Side-chain substitutions in a minibinder for a Perkinsus acetyltransferase domain

A protein surface that mixes charged loops with nonpolar strand residues poses a chemical problem: a binder must cover the nonpolar groups while compensating the polar ones for the water it displaces. The site considered here, on a maltose/galactoside acetyltransferase domain-containing protein from Perkinsus, is such a surface. All structures and changes in binding described below come from computation, and none has been checked by experiment.

Target sequence: MKASKEEYLSLMRNGKLFKLETEVFRQWYTRAKDLCRAYNEVSNNHNSTARREAILQDLLGSCGSRPDIEPPFRCDFGFNISIGDLFVAEPKLVILDASLVEIGNNVYCGQGVHFYAADHPRAASARATWAMFGRPIKIGDDVCIGANTVIMSGVNIGDGSVIEAGSIVTKDIPSHVVAGGNPCRVVKDIRSC

Starting binder sequence: MTEAERAFQLLMEAVDEALRNPRVTDDDKEFARMVREAGEKMRGLAGPNQHMLRRIRGVLAAA

The predicted pose of the binder on its target:
Amino acid sequence: MKASKEEYLSLMRNGKLFKLETEVFRQWYTRAKDLCRAYNEVSNNHNSTARREAILQDLLGSCGSRPDIEPPFRCDFGFNISIGDLFVAEPKLVILDASLVEIGNNVYCGQGVHFYAADHPRAASARATWAMFGRPIKIGDDVCIGANTVIMSGVNIGDGSVIEAGSIVTKDIPSHVVAGGNPCRVVKDIRSC
Amino acid sequence: MTEAERAFQLLMEAVDEALRNPRVTDDDKEFARMVREAGEKMRGLAGPNQHMLRRIRGVLAAA
């Protein structure tokens, strides 16, 4: 008896191991790569905004109004990604959505930001099966993520926070702070000025 | 004036121009209103508001 799409999605979204060679996951991965290629190949002309938005609507799990993702853009599956209104990303955005990546409204990503909702098993035998898993990433509203920041699996970033360029975010960041560094740490509270 | 303060000021001026321009579509006026609210929340940050300024100028150029 075949597992339902919901069962496969549940594996991804609950941090369970899954094998990319599995036909369903391979088909989803290939579909996302084809759509990312199409997105990145849209010629710059007066119709490019509408064409890119249409591809995002097809690729992403949900997409708010007026997204602006500067190519190149890459993700692994697409359907695990939700973005709110006015999402902006400068070139070279990468979202490895082996689990959910939920991004709120009015979020800005500088060039080369990476969301890694993907991880690898530590046991050699599990790695030999091409298994992968991920823990969800959640970004609140009104967040600014500086260029070349990497956000690791399982991280939540609260509303209104600013992540300094070049940060490696391995733990949750509270709302309304400036944080930065490797590992990323809170630098100051924005509201305490 | 800081880069962020200048970006914010220029953005708000461009939004106001877009909202009063009869050639700007209703849909683009709604976008400009969203951008005004977003820009206020990004006050103090140059990058986001500079990006939005380019987008609003594109709306004006197309009008």

The helical binder has 63 residues and carries every substitution; all residues numbered above 63 belong to the target. Each design is made from, and compared with, the current lead, initially the starting binder.

(1) The first design has glutamate in place of Lys41, which forms a salt bridge with target Asp142 from helix 2, and tyrosine in place of Leu45, a loop residue resting on Cys144 and Val162. It ranks far worse and is set aside. No reliable complex emerges. Repulsion between glutamate and Asp142 is plausible, but the tyrosine may also contribute.

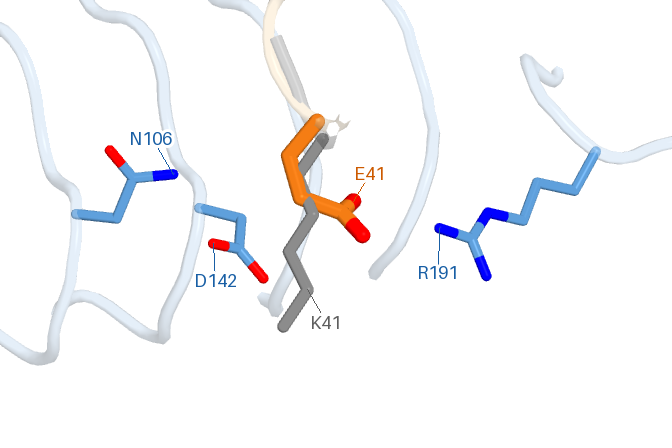
Glutamate in place of Lys41 near target Asn106, Asp142 and Arg191, with the old side chain gray, the new one orange and target residues blue. Only one of the repeated predictions is pictured each time, with dashes for its possible hydrogen bonds; the text follows the consensus of the predictions, so the two can differ.

(2) Tyrosine goes in place of Arg55, which reaches from helix 3 to pair with target Asp68 and hydrogen-bond to the backbone of Arg66. Binding is predicted to be weaker, and the lead stands. The variant's placement is uncertain, but losing the charge that complements Asp68 is a likely cost.

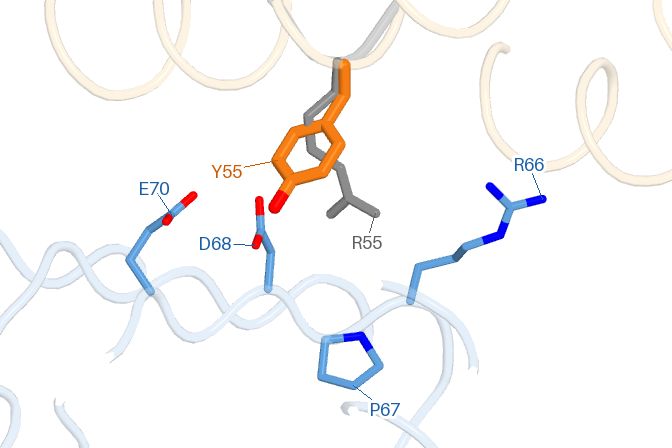
Tyrosine in place of Arg55, laid onto the earlier pose, near target Arg66, Asp68 and Glu70.

(3) Helix 2 receives isoleucine in place of Phe31, which lies against target Arg66 and Leu86, and tyrosine in place of Met42, which contacts Asn106 and Asp142. The pair is computed to be unfavorable and is dropped. With no dependable structure, the loss cannot be assigned to either substitution.

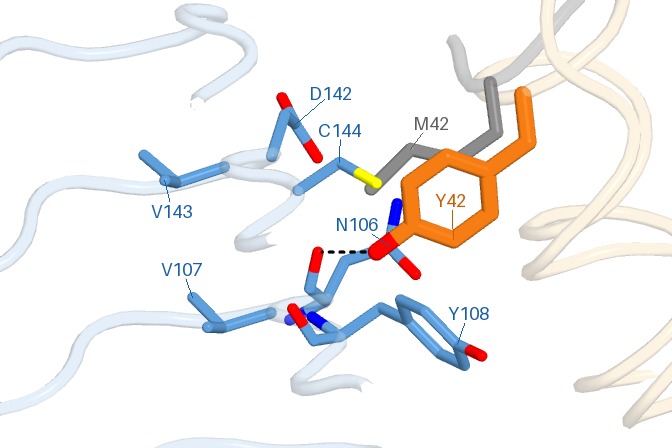
Tyrosine in place of Met42 near target Asn106, Tyr108 and Asp142.

(4) Phenylalanine in place of Leu45 changes the contact with target Cys144 and Val162 alone. This design ranks worse and is not kept. Its binding mode is unresolved; a rigid ring may fit this patch less well than an aliphatic chain.

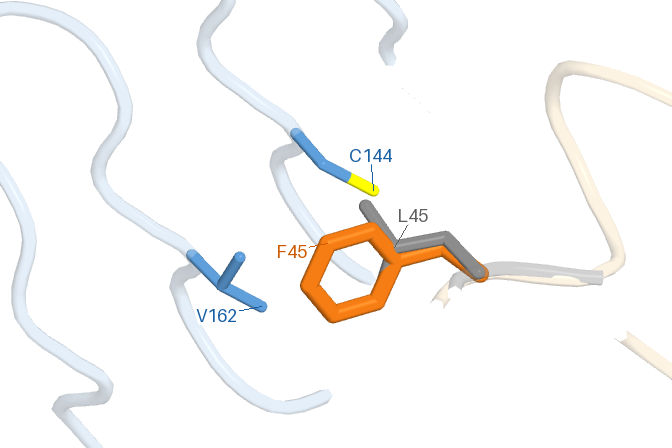
Phenylalanine in place of Leu45 beside target Cys144 and Val162.

(5) Serine in place of Phe31 removes the ring that covers target Arg66 and Leu86. The variant is predicted to bind much more weakly, leaving the lead unchanged. No trustworthy arrangement is found, and serine is presumably too small and polar to supply the same packing.

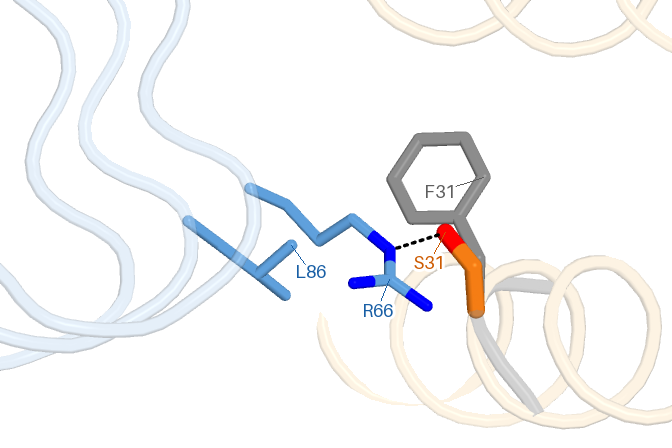
Serine in place of Phe31 beside target Arg66 and Leu86.

(6) Leucine is put in place of Met42, the neighbor of target Asn106 and Asp142. The ranking is about the same, and methionine stays. The modelled binder sits differently, however, with Leu42 against Tyr116, Val150 and Ile168, so the tie says little about how leucine suits the original site.

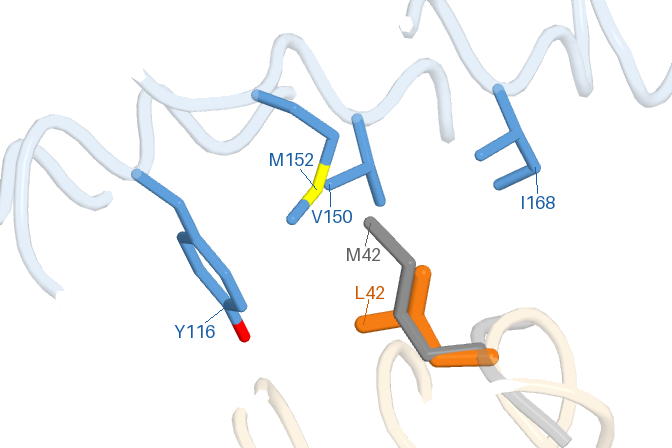
Leucine in place of Met42, with the old binder laid onto the new pose, near target Tyr116, Val150 and Ile168.

(7) Leucine in place of Asp27, in helix 2, alters a residue that makes both a salt bridge and a backbone hydrogen bond to target Arg66. The design is predicted to bind more tightly and becomes the current lead. The hydrogen bond survives and the salt bridge disappears, so the contacts do not explain the gain.

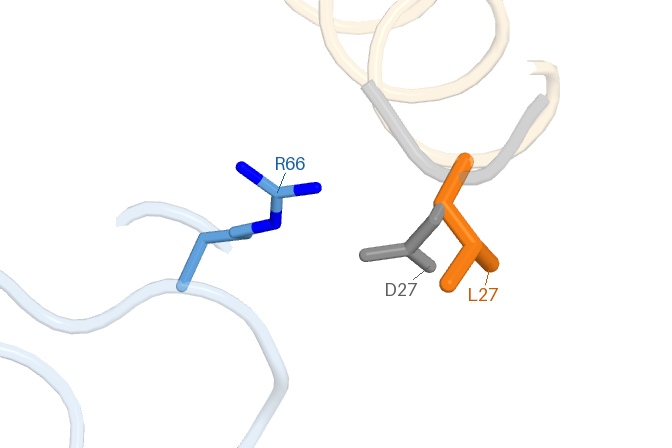
Leucine in place of Asp27 beside target Arg66.

(8) Arginine in place of Leu45 brings a long, charged side chain to the contact with target Cys144 and Val162. The substitution is computed to be favorable and joins Leu27 in the current lead. Arg45 touches the same residues. Its flexible stem probably preserves the packing, while its charge may suit the nearby Asp142, although no salt bridge appears.

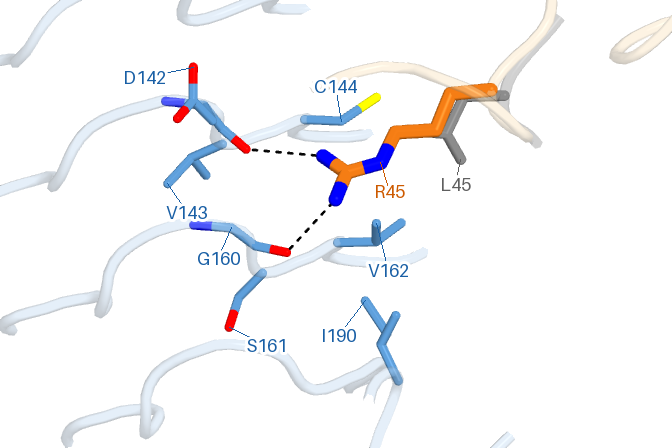
Arginine in place of Leu45 near target Asp142, Cys144, Gly160 and Val162.

(9) Proline goes in place of Gly47, which only grazes target Tyr108 from helix 3. The result ranks far worse, and glycine is retained. The complex cannot be modelled with confidence. Since little direct contact is at stake, a proline next to Pro48 may instead constrain the backbone unfavorably.

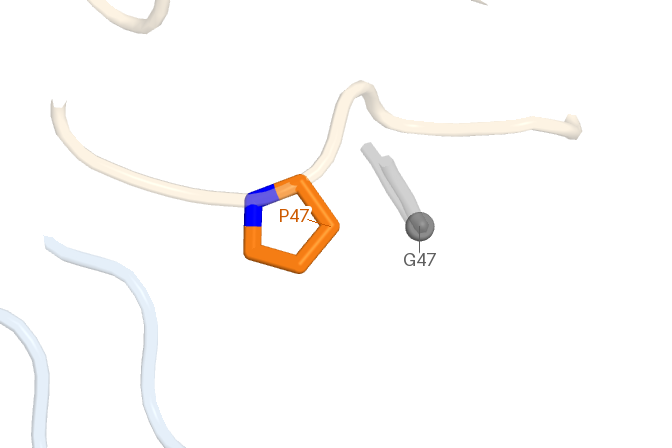
Proline in place of Gly47, laid onto the earlier pose, with no target residue close enough to be drawn.

(10) Histidine in place of Met42 offers a polar ring where methionine lies against target Asn106 and Asp142. Much weaker binding is predicted, and the lead is unchanged. His42 hydrogen-bonds to the side chain and backbone of Asn106, but Leu27 loses its backbone hydrogen bond to Arg66. A local gain may thus come at the expense of the other end of helix 2.

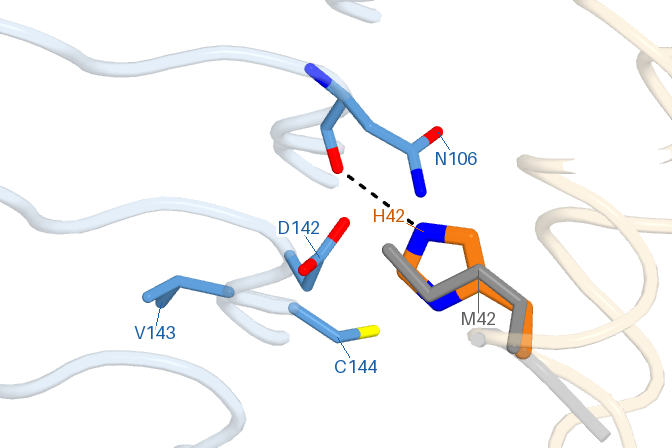
Histidine in place of Met42 near target Asn106, Asp142 and Cys144.

(11) Aspartate returns in place of Leu27, whose backbone hydrogen-bonds to target Arg66, this time with Arg45 present. The design ranks far worse and is set aside. The salt bridge to Arg66 reappears but the backbone bond is lost, suggesting that the ion pair alone does not make up for it.

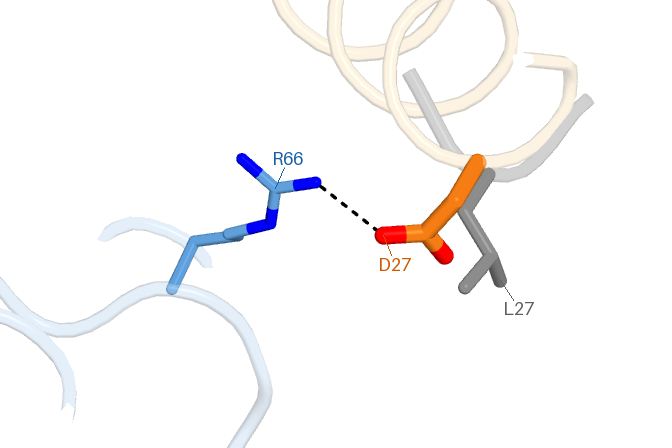
Aspartate in place of Leu27 beside target Arg66.

(12) This design combines glutamine in place of Asp28, a salt-bridge partner of target Arg66, with alanine in place of Val35, which brushes Leu86. Together these helix 2 substitutions are computed to be strongly unfavorable, and neither is kept. The geometry is uncertain; the lost charge, reduced support from valine, or both could be responsible.

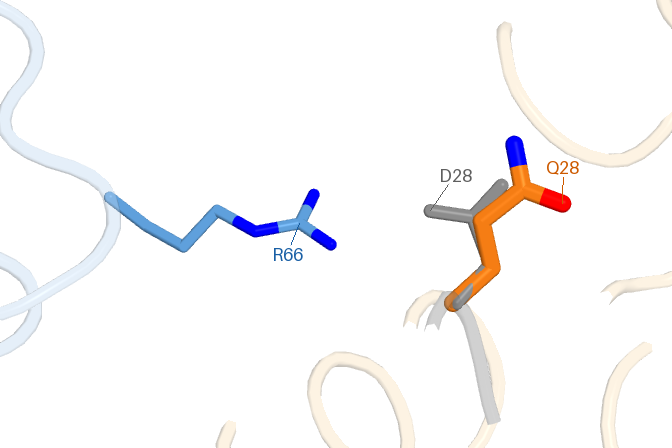
Glutamine in place of Asp28, laid onto the earlier pose, beside target Arg66.

(13) Valine in place of Pro48 changes the helix 3 residue that rests on target Tyr108 and Cys144. The variant is predicted to bind far more weakly, so proline remains. No credible complex results. Proline may both fit against the aromatic ring and help shape the beginning of the helix.

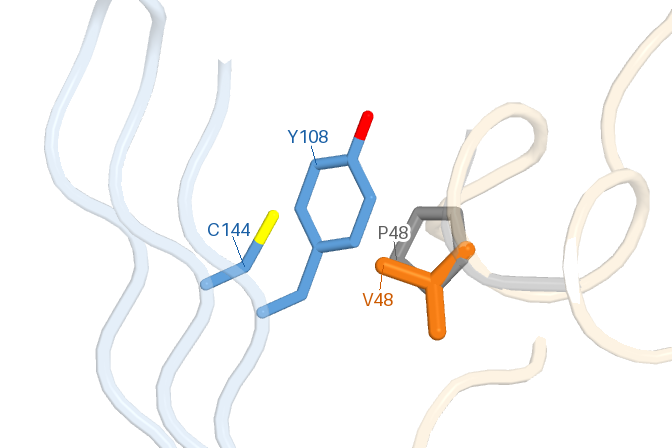
Valine in place of Pro48, laid onto the earlier pose, beside target Tyr108 and Cys144.

(14) Tyrosine in place of Met42, against target Asn106 and Asp142, is paired with valine in place of Met52, which lightly touches Leu86 and Val88 from helix 3. The pair ranks far worse and is dropped. Its placement is unreliable. Tyrosine may be too bulky here, but both designs containing it carry a second substitution.

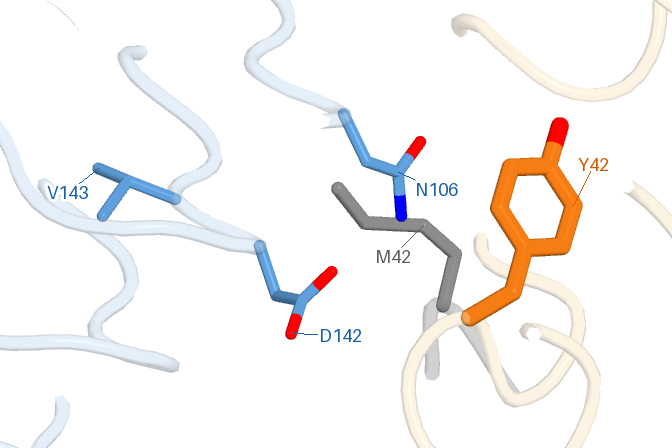
Tyrosine in place of Met42, laid onto the earlier pose, near target Asn106, Asp142 and Val143.

(15) Glutamine in place of Phe31 and leucine in place of Arg55 together alter the ring on target Arg66 and Leu86 and the side chain that contacts Asp68 and the Arg66 backbone. Predicted binding is much weaker, and the lead stands. No binding mode is well defined. The loss agrees with earlier substitutions at both positions but cannot be divided between them.

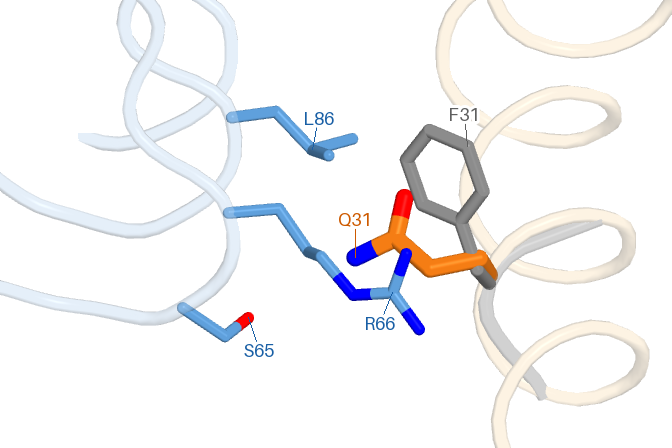
Glutamine in place of Phe31, laid onto the earlier pose, near target Ser65, Arg66 and Leu86.

(16) Tryptophan in place of Phe31 enlarges the ring facing target Arg66 and Leu86. It is computed to be strongly unfavorable and is not adopted. Trp31 still meets Arg66 but leaves Leu86, and both Leu27 and Arg55 lose their hydrogen bonds to Arg66. With the serine result, this suggests a space closely matched to phenylalanine.

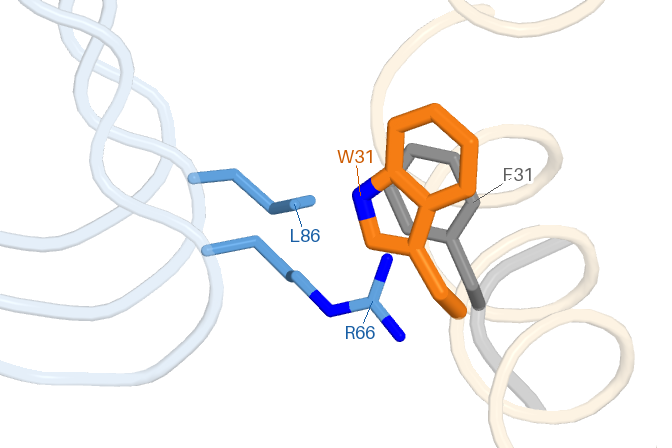
Tryptophan in place of Phe31 beside target Arg66 and Leu86.

(17) Aspartate in place of Leu27, whose backbone bonds to target Arg66, is combined with histidine in place of Met42, which contacts Asn106 and Asp142. The design is predicted to bind much more tightly and becomes the current lead. Asp27 now makes both the salt bridge and the backbone bond. His42 hydrogen-bonds to the side chain and backbone of Asn106 while lying against it and Asp142, although Lys41 loses its salt bridge to Asp142. Each substitution alone ranks far worse against the same lead, so the gain belongs to the pair, perhaps because together they let helix 2 seat at both ends.

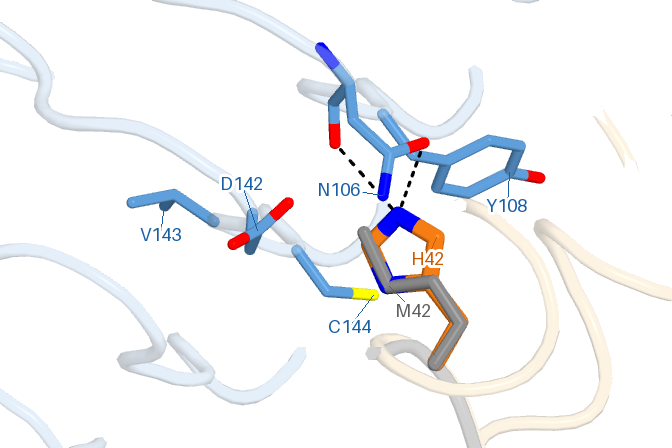
Histidine in place of Met42 near target Asn106, Tyr108, Asp142 and Cys144.

Design 17 is the best overall, ranking far better than the start with a confidently predicted interface. Since Asp27 is restored, it differs from the starting binder only by His42 and Arg45.

Final binder sequence: MTEAERAFQLLMEAVDEALRNPRVTDDDKEFARMVREAGEKHRGRAGPNQHMLRRIRGVLAAA

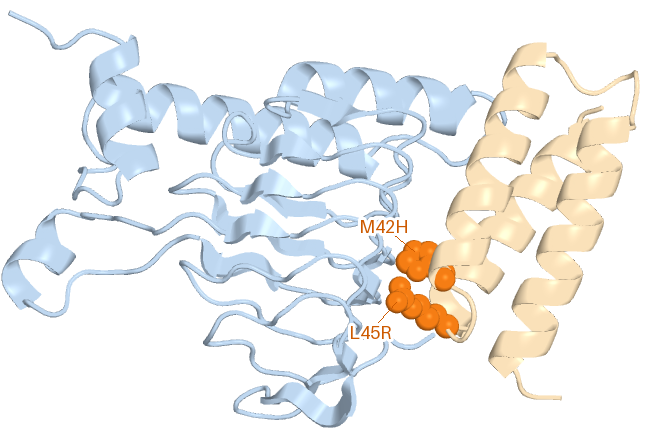
The final complex, with the target pale blue, the binder pale orange and the side chains that differ from the start as orange spheres.

Around target Arg66, the predictions favor a binder with phenylalanine at 31, also covering Leu86, and arginine at 55, pairing with Asp68. Asp28 supplies a complementary charge, though it is never varied alone. Aspartate at 27 and histidine at 42 are favored together, engaging Arg66 and Asn106; with methionine at 42, leucine is preferred at 27. Near target Cys144, the predictions favor a long, flexible arginine at 45, which in the final model also hydrogen-bonds to the backbones of Asp142 and Gly160, followed by Gly47 and by Pro48 against Tyr108. Binder Met34, Ala38, His51 and Arg54 add contacts whose importance is untested.

The predictions disfavor a much smaller or larger residue at 31, aromatic rings at 45 and 55, proline at 47 and valine at 48. They also caution against judging a new salt bridge or hydrogen bond in isolation, since its computed value here depends on the rest of the interface.